# Reading a minibinder interface on a methionine sulfoxide reductase

The target was a bacterial peptide-methionine (R)-S-oxide reductase: MTETTKPTRRRLLGWLGAGTAMSVASACGAKPAAAKHTWPVHHTEAEWRKLLTPKQFYILRQEGTERPYSNALLKEHRKGTYFCAADGNPVFASSDKFDSGTGWPSFTRKLAGVDLTGGSQLFNGGFEVHCNRCGGHLGHVFDDGPPPTGKRFCIDGDALTFKPA

The starting design was a 78-residue minibinder: QRYRFYASYNPDGTLTFRLYDARSGKFLPEEEMPRAYARAIRRVVREVVGENPYRKRYSRREAVRIAREVLRRLRRAV

Computed backbone of the complex, before any changes:
Amino acid sequence: MTETTKPTRRRLLGWLGAGTAMSVASACGAKPAAAKHTWPVHHTEAEWRKLLTPKQFYILRQEGTERPYSNALLKEHRKGTYFCAADGNPVFASSDKFDSGTGWPSFTRKLAGVDLTGGSQLFNGGFEVHCNRCGGHLGHVFDDGPPPTGKRFCIDGDALTFKPA
Amino acid sequence: QRYRFYASYNPDGTLTFRLYDARSGKFLPEEEMPRAYARAIRRVVREVVGENPYRKRYSRREAVRIAREVLRRLRRAV
Repeated sequence: MTETTKPTRRRLLGWLGAGTAMSVASACGAKPAAAKHTWPVHHTEAEWRKLLTPKQFYILRQEGTERPYSNALLKEHRKGTYFCAADGNPVFASSDKFDSGTGWPSFTRKLAGVDLTGGSQLFNGGFEVHCNRCGGHLGHVFDDGPPPTGKRFCIDGDALTFKPA
Repeated sequence: QRYRFYASYNPDGTLTFRLYDARSGKFLPEEEMPRAYARAIRRVVREVVGENPYRKRYSRREAVRIAREVLRRLRRAV
């Protein structure tokens, strides 16, 4: 017996639903707000460059994506908590982590520190997810995850730190 | 069934095909898969995608079409 994680119709409908909501907002003249500048943790670009490594800055501040299989957290299996590397905000739990086989740290659920609102859609269809304290880019969420959630939070390990329990 | 094939569309536009073991609740790395399943994945992906499937980037529509066809063939292969 073979099942796919992807009833493509469901992801497509979610995609179109998000796009449809944007279209309705267009009909009302909605503009992307600059509200992201209200993050509780704020630094200038120069300050971020001093606080973060170049890789962390590329991911968290410039919405970069690390190469697959490039981060050691892919092999991290201890119980513990994953934090935003910029500000220590808890964003994922080890109990929600799974080995996706895709080459990125992956989670079936997020913690309260992850925000999906106002993020851009990935050029290839995932929804952007970010830290709700600094606005730092973490990765994307897809609908091709395992039971029970069906979600795959595909996260750049360079955006995270890990603290074992 | 114990084993389920999954297709994942990645942030870089690539597709990954994986095997989920419902008994352990884990996606199996290739070396832990039953050999017939690992061989079926390699063979069917090559049949549908051709050479160097990891180099290709797909639109979402193409990815859906390819994933459906690969998964359909894999169900027959095992």

The site was built largely from target loops. It offered aromatic side chains (F98, W104, F142), two adjacent prolines (P146, P147) and polar residues (S100, T102, N124, R152). The binder faced it mainly with three strands and the loop joining the first two.

All structures here were predicted, and every effect on binding reflects a computed interface score rather than a measurement. Each mutant was made from, and compared with, the incumbent, meaning the best design up to that point.

## 1. Y20->I

Binder Y20, on strand 2, lay against target P146 and P147. Isoleucine was far inferior by the score, and the mutant could not be placed reliably. Aromatic rings stack well on proline, and a shorter, branched side chain probably could not cover the pair.

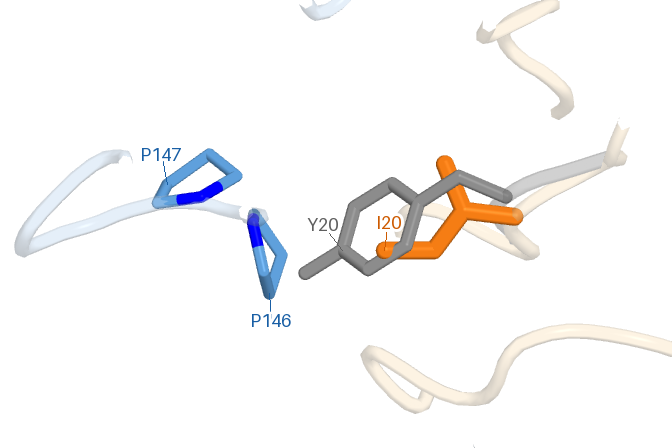
Y20->I overlaid on the incumbent's pose by P146 and P147, with the old side chain gray, the new one orange and target residues blue. In every panel, a dashed line is a polar contact in that particular model; only those that persist from model to model count as bonds in the text.

## 2. A7->D and G13->P

Binder A7, on strand 1, grazed target D144, while G13, on strand 2, had no lasting contact. The pair proved inferior by the score, with an uncertain pose. Aspartate may have repelled D144, or proline may have strained the neighboring turn.

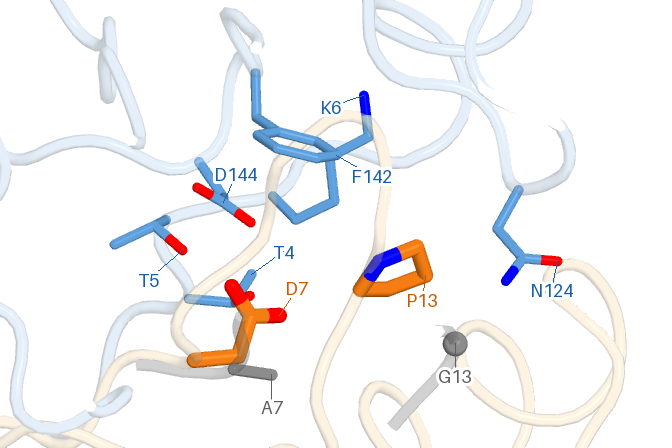
A7->D and G13->P overlaid on the incumbent's pose, with target N124, F142 and D144.

## 3. P11->A and R75->Q

The binder's loop residue P11 nestled against target W104, F142 and C154, while R75, on helix 2, only brushed T2. By the score this mutant was far inferior, and no dependable complex emerged. Losing the proline's rigidity and nonpolar surface was the likelier cause, though the mutations were not separated.

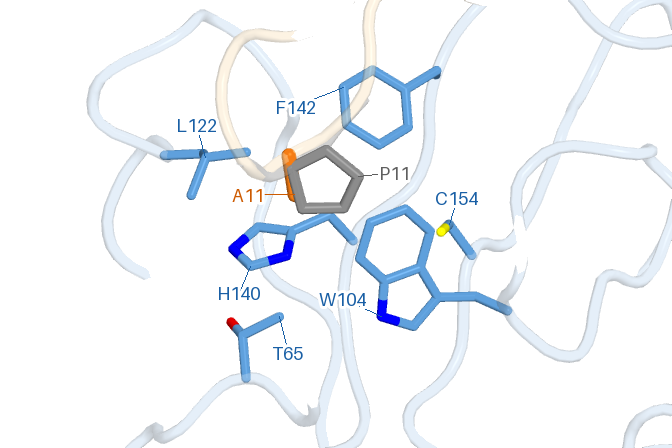
P11->A overlaid on the incumbent's pose, near target W104, F142 and C154.

## 4. D12->Y

Binder D12, in the same loop, rested on target W104. Tyrosine gave a far inferior score and left the binder's position unresolved. An aromatic partner can suit tryptophan, but this one may have been too bulky, or the turn may have needed aspartate to hold its shape.

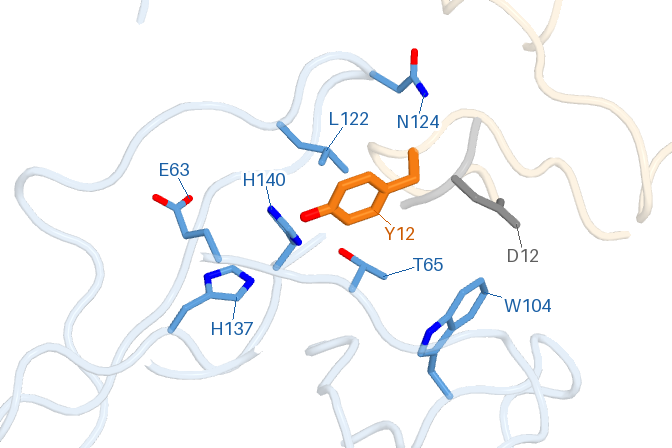
D12->Y overlaid on the incumbent's pose, near target T65, W104 and H140.

## 5. S8->T and L71->T

Binder S8, on strand 1, lightly touched target T102, D144 and R152, and L71, on helix 2, skimmed T2. The score rated the mutant far inferior, and its docking was uncertain. An extra methyl could have crowded position 8, or threonine, a poor helix former, could have weakened helix 2.

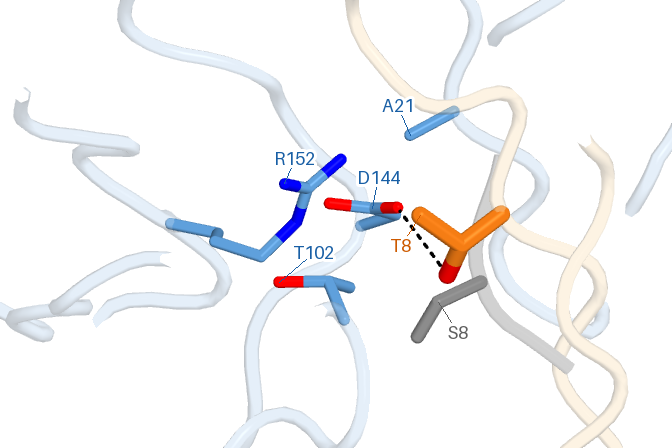
S8->T beside target T102, D144 and R152.

## 6. R60->H

Binder R60, on helix 2, leaned on target W15, outside the main site. Histidine was superior by the score, and this mutant became the incumbent. The binder shifted, and H60 met target G125. A compact, mostly neutral ring may have fitted beside that loop better than a long cation.

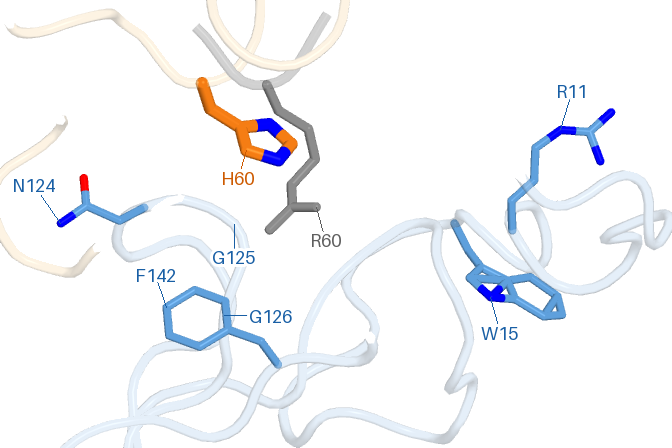
R60->H with target W15, N124 and G125.

## 7. Y9->L and N10->A

On binder strand 1, Y9 lay against target N124 and made a backbone hydrogen bond to R152, while N10 contacted T102 and W104. The double mutant fell far below the incumbent by the score and had no trustworthy pose. Trimming two central side chains plausibly removed too much contact surface, but their separate shares were unknown.

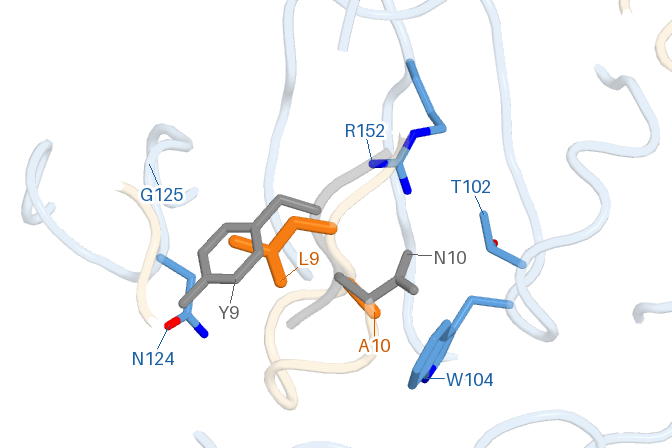
Y9->L and N10->A overlaid on the incumbent's pose, with target T102, W104, N124 and R152.

## 8. R4->F and S8->I

Both binder positions were on strand 1, where R4 grazed target P147 and S8 now hydrogen-bonded to D144. The result was far inferior by the score, with no reliable placement. Isoleucine cannot make that bond. Threonine, in mutant 5, had kept a hydroxyl, so branching was a possible shared problem, although both mutants carried a second mutation.

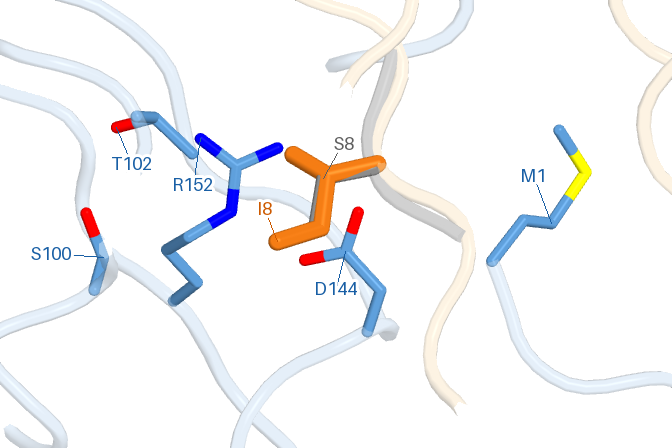
S8->I overlaid on the incumbent's pose, near target T102, D144 and R152.

## 9. H60->Q

Binder H60 sat against target G125. Glutamine was inferior by the score, so histidine stayed. The pose moved, and Q60 contacted F123 instead. Since neutral glutamine did not match histidine, shape may have mattered here as well as charge.

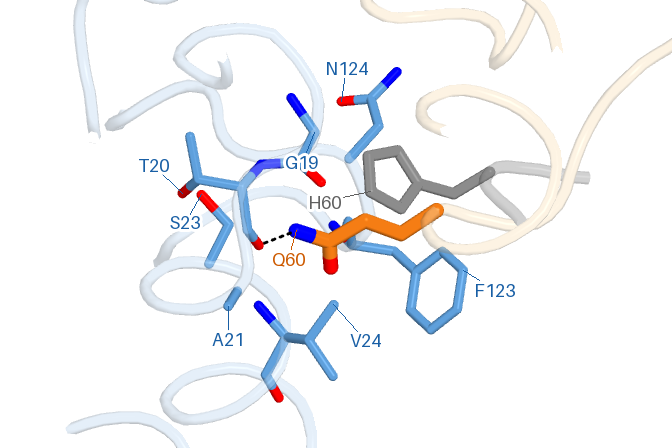
H60->Q with target F123 and N124.

## 10. V64->A and E69->R

On binder helix 2, V64 touched target M1, and E69 had no persistent partner. Together the mutations were superior by the score, and both were carried forward. Neither new residue held a target contact, so contacts did not explain the gain. Alanine's preference for helices might have helped.

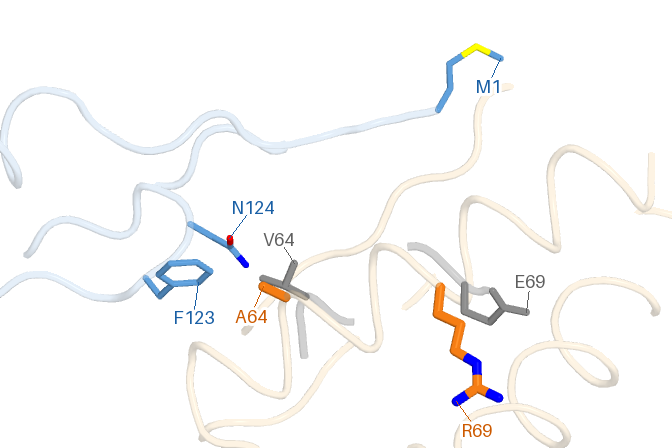
V64->A and E69->R with target M1, F123 and N124.

## 11. V49->L and Y54->E

Neither binder V49, on helix 1, nor Y54, in a loop, regularly contacted the target. The score judged this mutant superior, making it the incumbent. Both new residues also stayed clear of the target, while the pose shifted and binder P11 lost a contact with target T65. The benefit was presumably indirect and could not be assigned to either mutation.

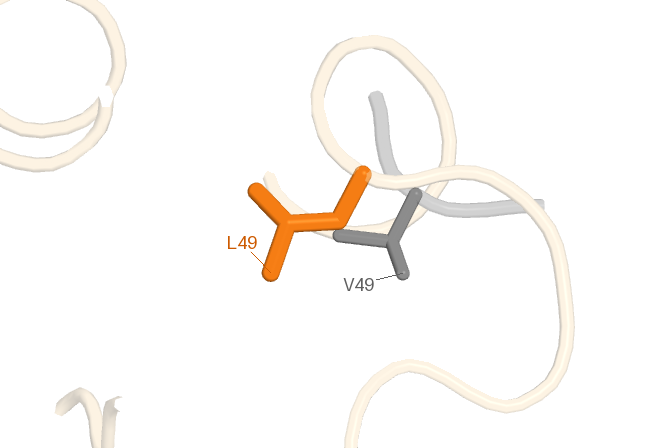
V49->L, with no target residue close enough to be drawn.

## 12. F27->Y

Binder F27, on strand 3, lay against target F98 and P146. Adding one hydroxyl made the design far inferior by the score, and the predicted complex became unreliable. The nonpolar patch may have offered that group neither room nor a hydrogen-bond partner.

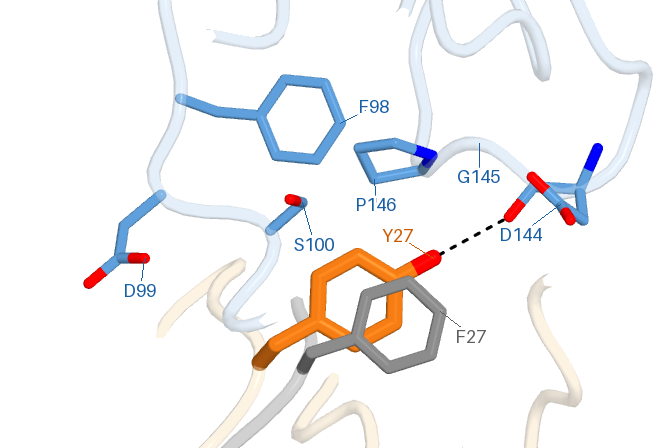
F27->Y near target F98, D99 and P146.

## 13. H60->R and A64->V

These mutations restored two starting residues on binder helix 2, where H60 now only skimmed target F123 and A64 had no stable contact. The reversion was inferior by the score. In a shifted pose, R60 reached N124 and V64 found no partner. This agreed with the earlier preference for histidine, though valine could have contributed.

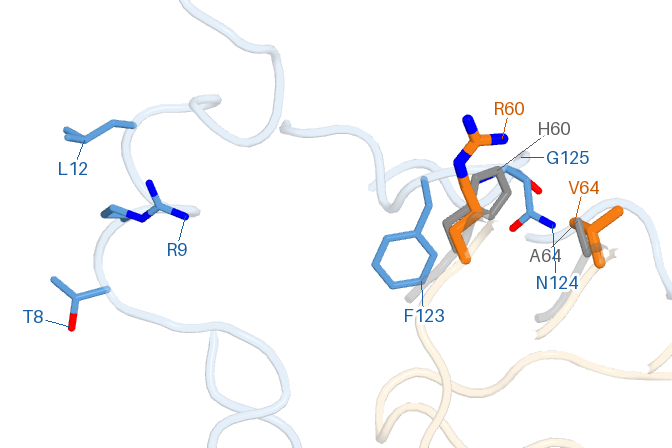
H60->R and A64->V with target F123, N124 and G125.

## 14. R61->Q and L71->W

Binder R61 and L71, both on helix 2, lacked consistent target contacts in the incumbent. Their replacement was far inferior by the score. The binder moved, with W71 brushing target G17 and A18 and Q61 making no lasting contact. Bulky tryptophan may have disturbed the helix packing, but the contacts gave no clear explanation.

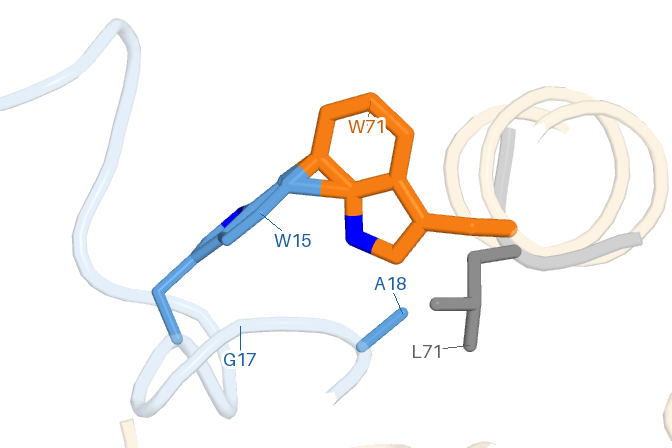
L71->W with the old binder overlaid on the new pose, near target W15, G17 and A18.

## 15. P11->F

Binder P11 still fitted against target W104, F142 and C154, and now also made a backbone hydrogen bond to N124. With phenylalanine the score was far inferior and the pose indeterminate. Together with the alanine in mutant 3, this suggested that the pocket suited proline's particular size and backbone constraint, and that hydrophobicity alone was not enough.

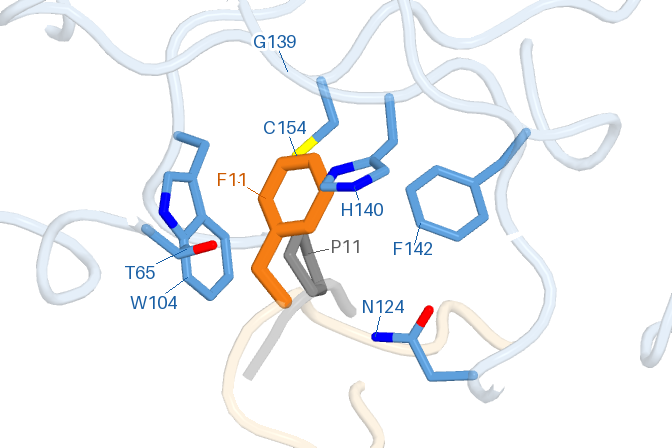
P11->F overlaid on the incumbent's pose, near target W104, N124, F142 and C154.

## 16. Y20->R and A64->E

Binder Y20 covered target P146 and P147, while A64 had no regular partner. This combination was far inferior by the score. The pose shifted, R20 retained only P146, and E64 made no sustained contact. As with isoleucine in mutant 1, losing the aromatic ring was a plausible cause, though glutamate may have added to the cost.

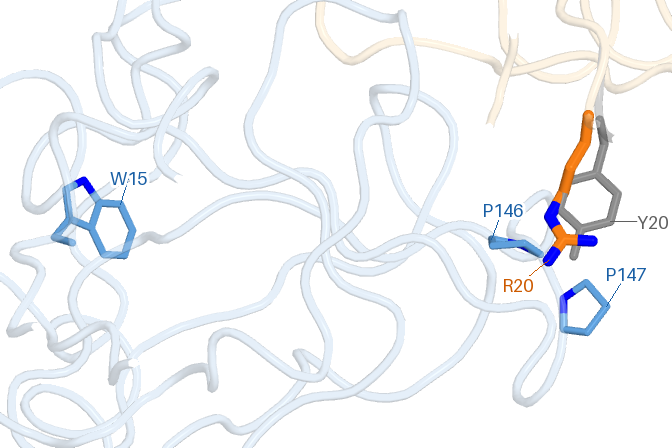
Y20->R beside target W15, P146 and P147.

## What this target wants from a binder

The best design was mutant 11, carrying V49->L, Y54->E, R60->H, V64->A and E69->R: QRYRFYASYNPDGTLTFRLYDARSGKFLPEEEMPRAYARAIRRVVREVLGENPERKRYSHREAARIARRVLRRLRRAV

It was far superior to the start by the score, and its interface was predicted with confidence.

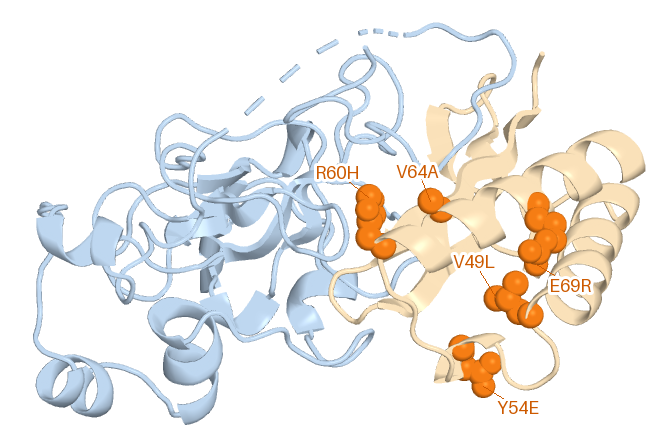
The final complex, with the target pale blue, the binder pale orange and side chains that differ from the start as orange spheres.

The predictions favored keeping the binder's strands and first loop intact. P11 supplied a compact, rigid ring against target W104, F142 and C154, with D12 alongside on W104. Two aromatics covered the nonpolar patch, Y20 over target P146 and P147, and F27, without a hydroxyl, against F98 and P146.

Less direct evidence, from double mutants, supported a small hydrogen-bonding serine at binder position 8 facing target D144, along with Y9 by N124 and R152, and N10 by T102 and W104. Three binder residues were never varied: Y6 against target D144, T16 against T102, and R18, which hydrogen-bonded to the S100 backbone and D144 but sat near the like charge of R152.

The predictions disfavored added bulk at binder positions 11 and 12, a polar tip at 27 and loss of the ring at 20. Every gain came from outside this core, through histidine at 60 and paired mutations whose new side chains held no target contact. The favored approach was therefore to preserve the closely fitted face and tune the scaffold around it.